# Reviewing a nanobody interface on a Flavobacteriales ATPase

The starting design was a 119-residue nanobody (VHH) modelled against an ATPase from Flavobacteriales, possibly a single domain of that protein. Structures and outcomes were all computed, and none of the effects on binding has been tested experimentally.

Target sequence: MVKFIITGPESSGKTTLAKKLSEIYNICLVEEYARKYLNENENKYGFNDLLKIAYKQYENEKNCKQFCICDTDLITIKIWSNYKYSKCNSWIEEKIFKQSHEKRIYLLCKPDIKWEYDPQRENKKNRNEIFDIYEKEITKLNYPFFIIDGEKRLSKAQKIIKKFFK

Starting nanobody: QVQLVESGGGLVQAGGSLRLSCAASGSISNIHASGWYRQAPGKQRELVATIFKSGDTDYADSVKGRFTISRDNAKNTVYLQMNSLKPEDTAVYYCRHILIVDGLSYHYWGQGTQVTVSS

The predicted pose of the binder on its target:
């Protein structure tokens, strides 16, 4: 089992990229469960909801066989929990540790320049701060990772994924 | 080909200090991050400290304020200054370099150096 984790801050183009890669290579897609969860709860949530989201995100990864494209994973929920609440449920930390035995490859998306044509430097600054958090968290893990930036995101991601296919 | 060699380990009394060095051999460029990990007997390897290409540092809570990671880019060497050592710091210490080449990370590990802190 090889899992390609497409991750990064909001408005980084990760969901679009994950869907395209899944279609191109006919690979099982694990969608970001948080999106469905929040829609069903009128976008309201607290600290304990992050554990519920994490549980389902973790379980959904088991639905794939040989290869998997994941639109985020537990690392996103850990970053989210720590950023908003300054704490993270120990279950999430334990499962991240258990995943260290898996073949996981991280494609880390920088924020898309398209989402910045509003001249809001503070919003751009916040996304860059969150990207730095992702980069540091993923760098500390013992997985291969790639930073996906600028134009040609899809072709960059394809070059990476092809290294794991014939 | 990159080989990492740790040095500076040994036996020290509690409260003492050691300075670990990790020298890289071979052609090396594009160091994205360097770090120190440790593994005590019967325990999992744990992150101790990281220094990023930016110069930012990150430490495990158990060593904050006592350990300092630094580097010399001209020598491709990373250091760990360990002060106020405790018996709990006894472990094999491993250095790691992470390089990015053509967008891909490569992870290189040293063979480890023993640090023993006696009471």
């Amino acid at each position: 089992m090889v899992k390609f984790i497409i991750t990064g801050p909001e408005s980084s183009g990760k969901t679009t990229l994950a869907k395209k890669l899944s279609e191109i290579y006919n690979i099982c897609l694990v969608e970001e469960y948080a999106r469905k969860y929040l829609n069903e709860n009128e976008n309201k949530y607290g600290f304990n909801d992050l554990l519920k989201i994490a549980y389902k995100q973790y379980e959904n990864e088991k639905n794939c066989k040989q290869f998997c494209i994941c639109d985020t994973d537990l690392i996103t929920i850990k970053i989210w929990s720590n950023y908003k609440y300054s704490k993270c449920n120990s279950w999430i930390e334990e499962k991240i540790f258990k995943q260290s035995h898996e073949k996981r490859i991280y494609l880390l998306c920088k924020p898309d320049i398209k989402w910045e044509y509003d001249p809001q430097r503070e919003n751009k600054k916040n996304r860059n701060e969150i990207f730095d958090i992702y980069e540091k968290e993923i760098t500390k893990l013992n997985y291969p990772f790639f930073i996906i930036d600028g134009e040609k995101r899809l072709s960059k991601a394809q070059k990476i994924i092809k290294k794991f296919f014939k | 080909q990159v080989q990492l060699v740790e040095s500076g380990g040994g036996l020290v009394q509690a409260g003492g200090s050691l300075r670990l060095s990790c020298a890289a051999s071979g052609s090396i460029s594009n160091i994205h991050a360097s770090g120190w990990y440790r593994q005590a007997p019967g325990k999992q390897r744990e992150l101790v400290a990281t220094i990023f290409k930016s110069g930012d540092t990150d430490y495990a809570d158990s060593v904050k304020g006592r350990f300092t990671i630094s580097r010399d880019n001209a020598k491709n060497t990373v250091y760990l200054q360990m002060n106020s050592l405790k018996p709990e710091d006894t472990a094999v210490y491993y250095c790691r370099h992470i390089l990015i080449v053509d967008g891909l990370s490569y992870h290189y590990w040293g063979q480890g150096t023993q640090v023993t802190v006696s009471s």

Numbering runs sequentially along each chain rather than following an antibody scheme. The nanobody sat across a target helix bearing Glu135, Lys136, Thr139 and Lys140, the loop after it, and the strand from Phe145 to Ile147. CDR1 and CDR2 faced the helix, CDR3 followed the loop and strand, and the framework touched target Lys140 and Phe97. All mutations were in the nanobody, and each candidate was compared with the parent sequence, the best design up to that point.

## The CDR contacts with helix and strand

His32→Ala, in CDR1, was strongly disfavored by the calculation. The histidine had hydrogen-bonded to target Glu135 and Thr139 and rested against Glu135 and Phe145. With alanine, the model could not place the nanobody reliably. A methyl group offers neither the reach nor the polar atoms of the ring, which probably left this part of the helix uncovered.

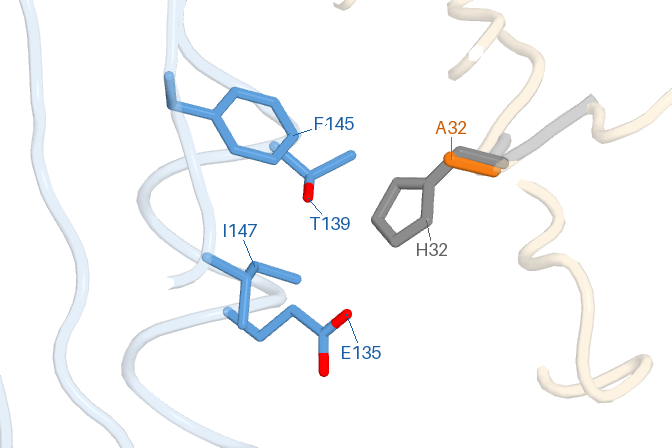
His32→Ala overlaid on the parent pose near target Glu135, Thr139 and Phe145, with the old side chain gray, the new one orange and target residues blue. Here and below, any dashes link polar atoms that lie close in one sampled model; the text goes by what most predictions agree on, which may be fewer bonds.

Asp56→Glu in CDR2, with Ile100→Leu and Ser105→Gly in CDR3, came out far behind in the prediction. Asp56 had formed a salt bridge with target Lys136, Ile100 had leaned on target Phe145, and Ser105 had hydrogen-bonded to the Phe145 backbone. No dependable pose remained. Glycine removes a hydroxyl and loosens the chain, a plausible cost, but the three mutations could not be separated.

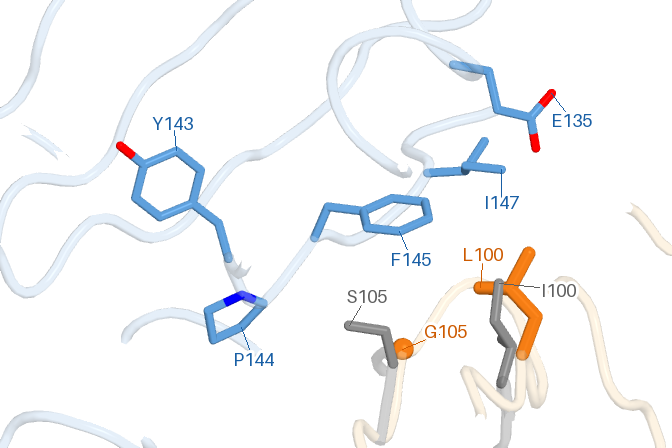
Ser105→Gly and Ile100→Leu near target Glu135, Phe145 and Ile147.

A candidate combining Asp56→Ser and Leu104→Asp underperformed badly in silico, and its binding mode was uncertain. Serine gave up the charge that had paired with target Lys136. In CDR3, a short carboxylate replaced the leucine that had lain against target Phe146. Either loss could have mattered.

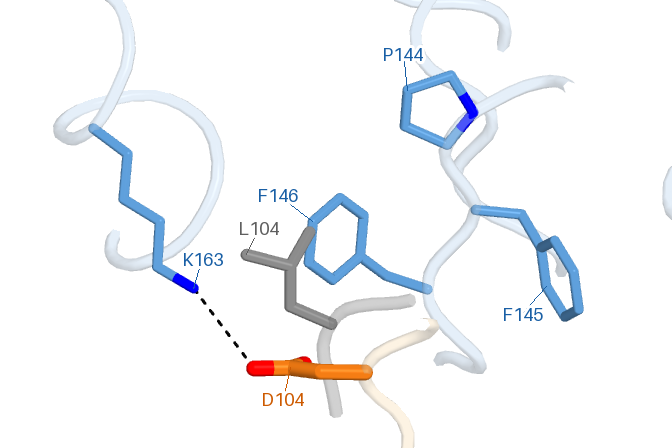
Leu104→Asp beside target Phe145, Phe146 and Lys163.

Ala33→Pro with Leu104→Met was much less likely to bind, by the model, which found no convincing placement. Ala33 in CDR1 had only grazed target Thr139, and methionine could in principle cover target Phe146 as leucine had. The contacts therefore explained little, although proline may have distorted CDR1.

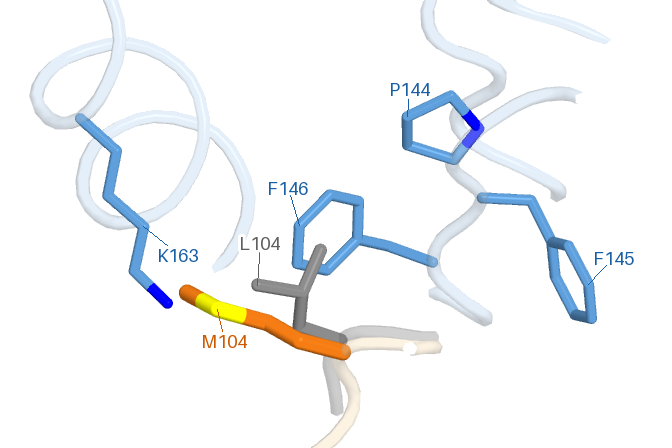
Leu104→Met overlaid on the parent pose, beside target Phe146 and Lys163.

## CDR3 along the strand edge

Ile98→Val, in CDR3, was favored by the calculation and entered the parent sequence. Isoleucine had touched target Thr139, whereas valine touched both Thr139 and Phe145. Framework Gln44 gained hydrogen bonds to target Ser100 and His101, while nanobody His107 lost one to the target Tyr143 backbone. Removing a methyl group while keeping the branched, nonpolar shape may have let the surfaces settle together more comfortably.

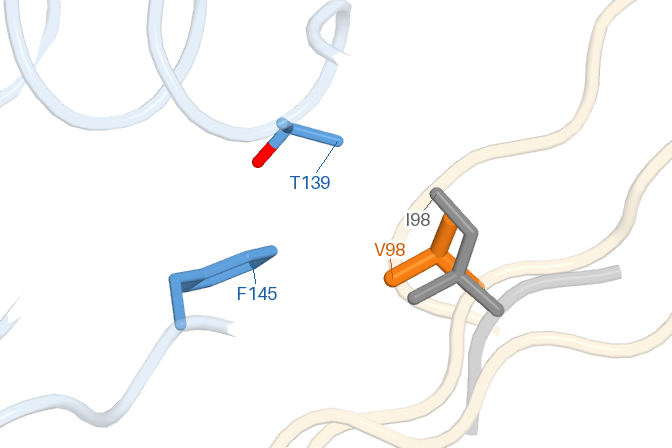
Ile98→Val with target Thr139 and Phe145.

Together, Asp56→Leu, Asp58→Glu and Ser105→Arg fell far behind the new parent in the prediction, with no trustworthy pose. The CDR2 aspartates had paired with target Lys136 and Lys140, respectively. Leucine removed one charge, and glutamate lengthened a side chain already close to the like-charged target Glu137. Arginine also brought considerable bulk to where serine had bonded to the target Phe145 backbone. Each was a possible liability.

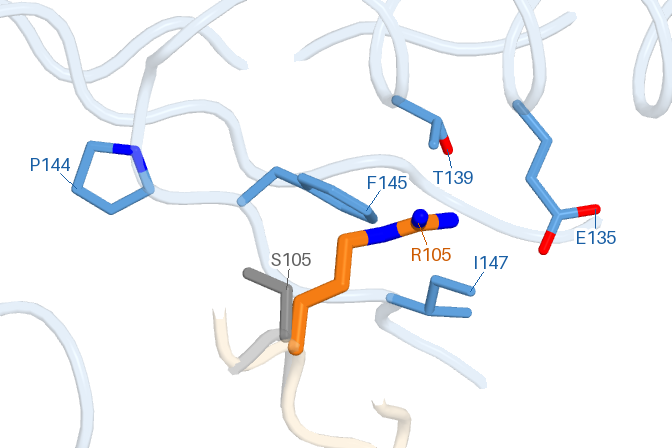
Ser105→Arg overlaid on the parent pose, near target Glu135, Pro144 and Phe145.

The calculation heavily disfavored Gly103→Pro and could not settle on a pose. This CDR3 glycine had made a main-chain hydrogen bond with target Ile147. Proline lacks an amide hydrogen and restricts backbone angles, so it probably disturbed the pairing along the strand.

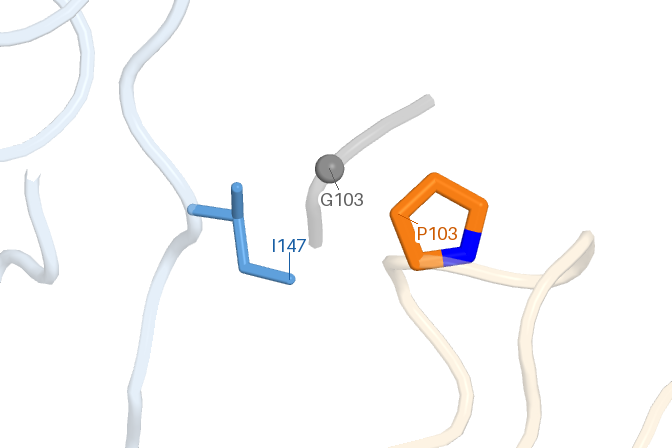
Gly103→Pro overlaid on the parent pose, next to target Ile147.

## The helix face and the middle of CDR3

His32→Tyr with Ser54→Asp outperformed the parent in silico, and both were carried forward. Tyrosine gave up the histidine's hydrogen bonds but still lay against target Glu135 and Thr139, suggesting that ring coverage mattered more than those bonds. In CDR2, Ser54 had scarcely reached target Lys136, whereas aspartate formed a salt bridge with it. Nanobody Ile100 also gained contact with target Glu135, and Gln44 bonded to the target Phe97 backbone. The added charge pair was a plausible benefit, though neither mutation was tested alone.

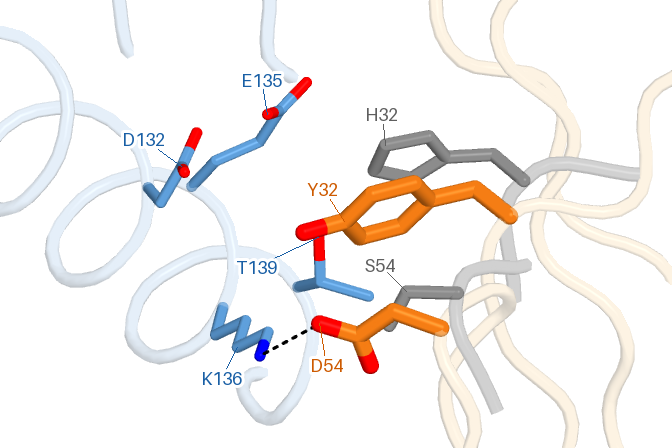
His32→Tyr and Ser54→Asp facing target Glu135, Lys136 and Thr139.

Val101→Ile left the prediction essentially unchanged and was not kept. Neither side chain at this CDR3 position made lasting contact with the target, so the extra methyl group had little to act on. Framework Gln44 lost its contacts with target His101 at no evident cost.

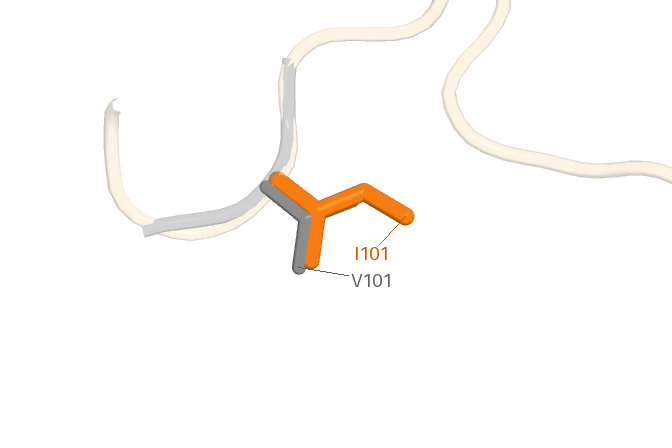
Val101→Ile, with no target residue close enough to be drawn.

With Phe52→Pro, Asp58→Gln and Arg96→Ser, the nanobody was far less likely to bind, by the model, and had no well-defined placement. Phe52 in CDR2 had covered target Lys136, Thr139 and Lys140, and Asp58 had paired with Lys140. Arg96 in CDR3 had bonded to the backbone of target Thr139 and Leu141, near the helix end, where free carbonyls suit a guanidinium group. The ring, the charge pair and the long donor were all removed together, so their shares of the loss were unknown.

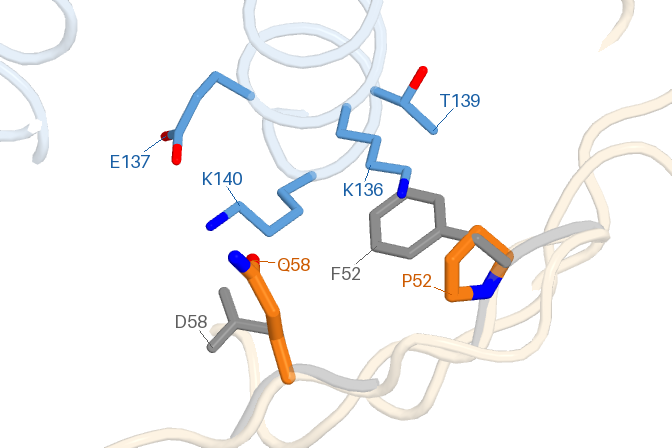
Phe52→Pro and Asp58→Gln overlaid on the parent pose, near target Lys136, Thr139 and Lys140.

Gly103→Phe underperformed by a wide margin in silico and yielded no reliable pose. Unlike proline, phenylalanine retains an amide hydrogen and could in principle preserve the main-chain bond to target Ile147. The contacts did not explain the result, though the loop may have preferred glycine's conformational freedom.

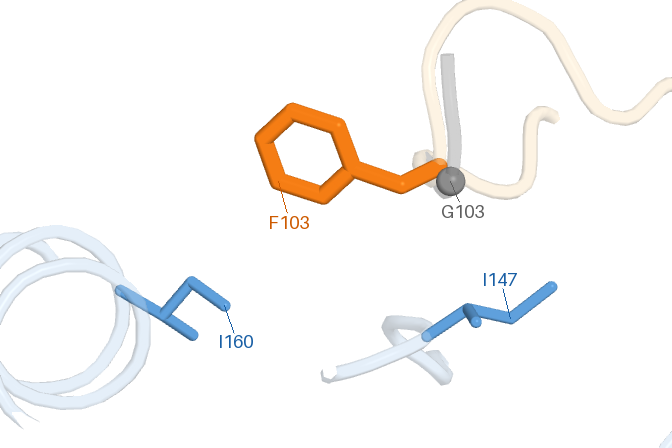
Gly103→Phe near target Ile147 and Ile160.

The set Tyr32→Arg, Ser34→Glu and Gly103→Tyr was also strongly disfavored by the calculation. Arginine traded the ring's packing on target Glu135 and Thr139 for a salt bridge with Glu135. Position 34 in CDR1 made no persistent contact before or after. Tyr103 kept the main-chain bond to target Ile147 and reached target Lys156 and Ile160, so a large side chain could fit there. These additions did not rescue the candidate, perhaps because of lost helix coverage or loop strain.

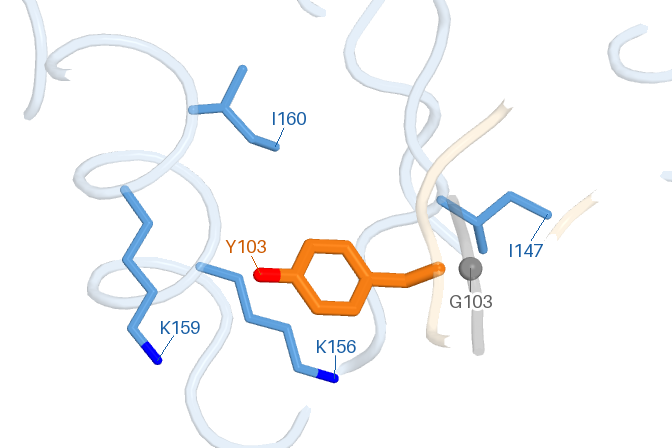
Gly103→Tyr among target Ile147, Lys156, Lys159 and Ile160.

## CDR2 and the flank of CDR3

Phe52→Tyr, Asp54→Asn and Ile100→Leu came out far behind in the prediction. Tyrosine kept contact with target Lys136 but lost Thr139 and Lys140, and neutral asparagine lost the Lys136 salt bridge. Leu100 still touched target Phe145 but exchanged Glu135 for Ile147. Nanobody Arg96 also shifted from the target Leu141 backbone to Asn142. Although each mutation was conservative, together they appeared to loosen the hold on the helix.

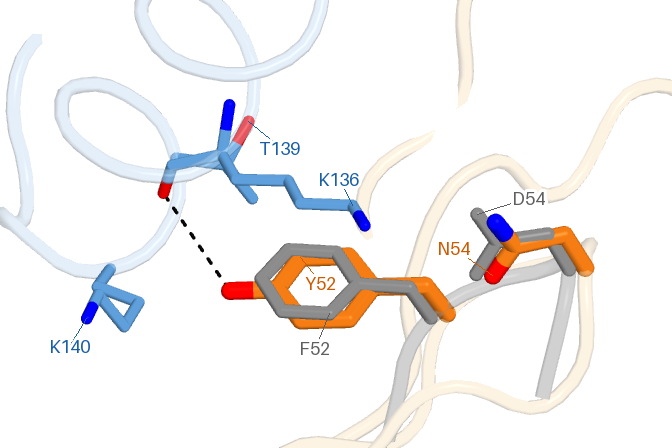
Phe52→Tyr and Asp54→Asn opposite target Lys136, Thr139 and Lys140.

Tyr106→Phe performed about as well as the parent in silico and was not adopted. Neither ring at this CDR3 position consistently touched the target, so the hydroxyl appeared dispensable.

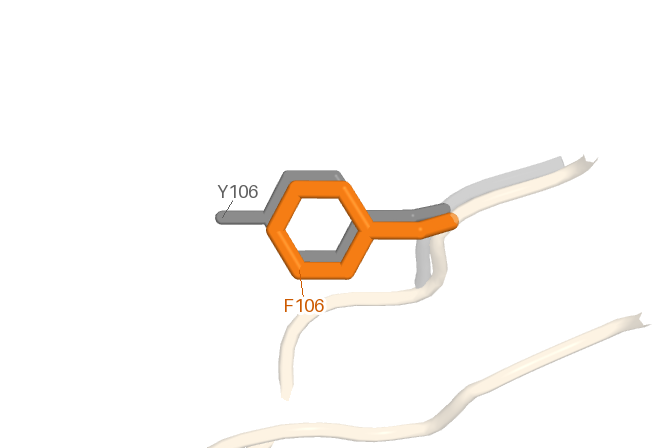
Tyr106→Phe, with no target residue near enough to appear.

Pairing Tyr32→Ala with Ser105→Ala made binding much less likely, by the model, and left the pose unresolved. The first removed the ring from target Glu135 and Thr139, and the second removed the hydroxyl beside the target Phe145 backbone. Alanine at position 32 had already been costly alone, so the result did not establish a separate penalty at 105.

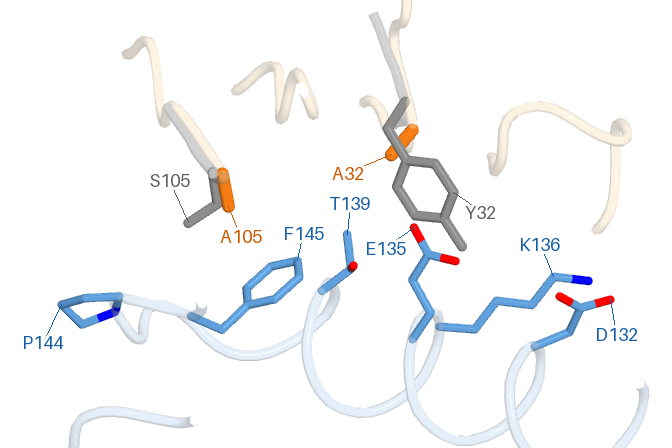
Ser105→Ala and Tyr32→Ala near target Glu135, Thr139 and Phe145.

Lys53→Ser, Leu104→Glu and Tyr106→Phe came out ahead in the prediction, and all three joined the parent sequence. Glutamate kept the leucine's contact with target Phe146 and added a salt bridge to target Lys163. Positions 53, in CDR2, and 106 stayed clear of the target. Nanobody His107 regained its bond to the target Tyr143 backbone, while Val98 lost contact with target Phe145.

Glu104 was the likeliest contributor, since Tyr106→Phe alone had made little difference, but an effect of removing Lys53 could not be excluded. Glutamate's extra methylene may allow packing and charge pairing together in a way the earlier aspartate could not, although that candidate had also lost Asp56.

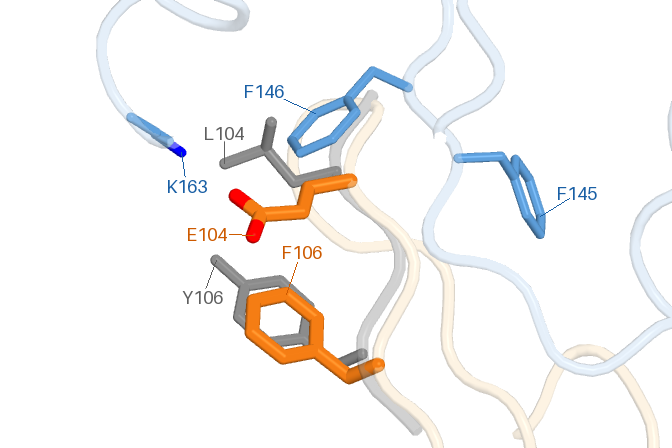
Leu104→Glu and Tyr106→Phe, shown with target Phe145, Phe146 and Lys163.

Phe52→Trp, Gly103→Ile and Glu104→Ala markedly underperformed this parent in silico. Tryptophan covered the same helix residues as phenylalanine, and isoleucine kept the main-chain bond to target Ile147 while adding packing there. Alanine still touched target Phe146 but could not pair with Lys163. Elsewhere, Asp54 lost its salt bridge to target Lys136, and Arg96 again moved from target Leu141 to Asn142. The larger side chains may have nudged the pose, and their bulk apparently did not repay the lost charge pairs.

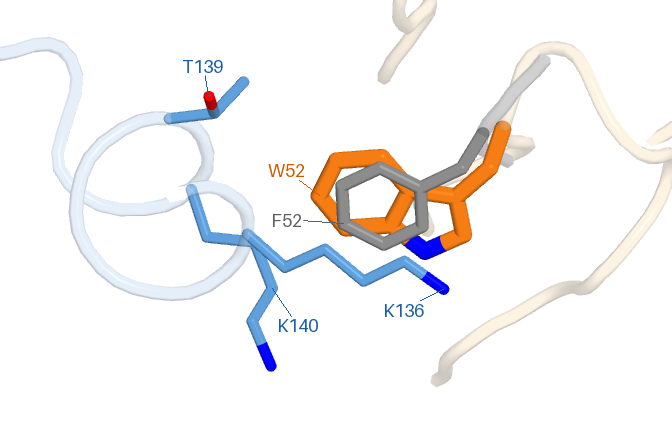
Phe52→Trp against target Lys136, Thr139 and Lys140.

The calculation disfavored Tyr32→Lys, Phe52→Tyr and His107→Thr, by a clear but smaller margin. Lysine formed a salt bridge with target Glu135 but gave up Thr139. Tyr52 bonded to the target Lys136 backbone, yet again lost Thr139 and Lys140. In CDR3, His107 had hydrogen-bonded to target Asn142 and the Tyr143 backbone, whereas the shorter threonine only brushed Asn142. The new polar contacts seemed a poor trade for the lost coverage.

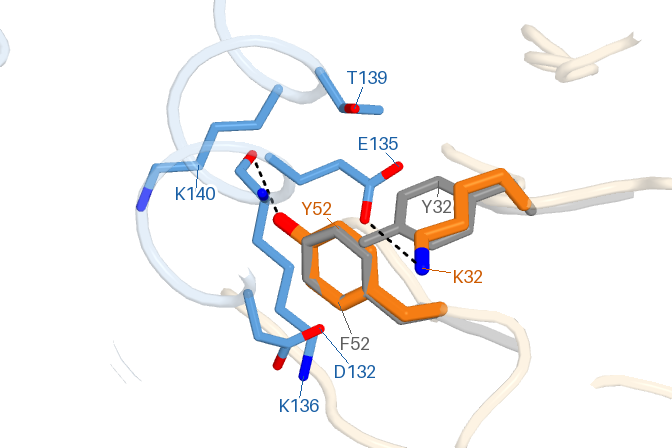
Phe52→Tyr and Tyr32→Lys near target Glu135, Lys136, Thr139 and Lys140.

## The assembled interface

The best design carried His32→Tyr, Lys53→Ser, Ser54→Asp, Ile98→Val, Leu104→Glu and Tyr106→Phe. It came out far ahead of the starting nanobody in the prediction, with a confidently modelled interface.

Final nanobody: QVQLVESGGGLVQAGGSLRLSCAASGSISNIYASGWYRQAPGKQRELVATIFSDGDTDYADSVKGRFTISRDNAKNTVYLQMNSLKPEDTAVYYCRHVLIVDGESFHYWGQGTQVTVSS

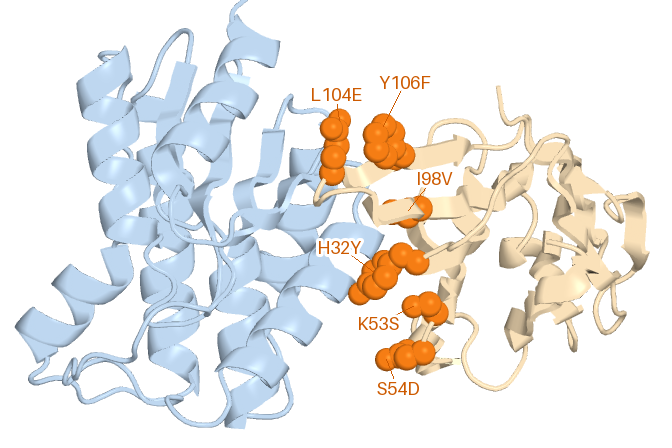
The final complex, with the target pale blue, the nanobody pale orange and the side chains that differ from the start shown as orange spheres.

On the helix, the predictions favored covering target Thr139 with a ring at nanobody position 32, Phe52 and the compact Val98. They also favored carboxylates facing the target's lysines: Asp54 and Asp56 for Lys136, Asp58 for Lys140, and Glu104 for Lys163, where a long side chain could also rest on target Phe146.

Along the loop and strand, the favored designs kept Arg96 and His107 as hydrogen-bonding partners for the target backbone, with Ile100 against target Phe145. Gly103 and the small, polar Ser105 paired with the main chain of target Ile147 and Phe145, respectively. Nanobody positions 101 and 106 tolerated conservative changes.

Only single mutations supported firm attribution, and these argued against alanine at 32 and proline or phenylalanine at 103. More tentatively, the predictions disfavored basic residues at 32, replacing Phe52 or Ser105, and removing the acids that met the target's lysines.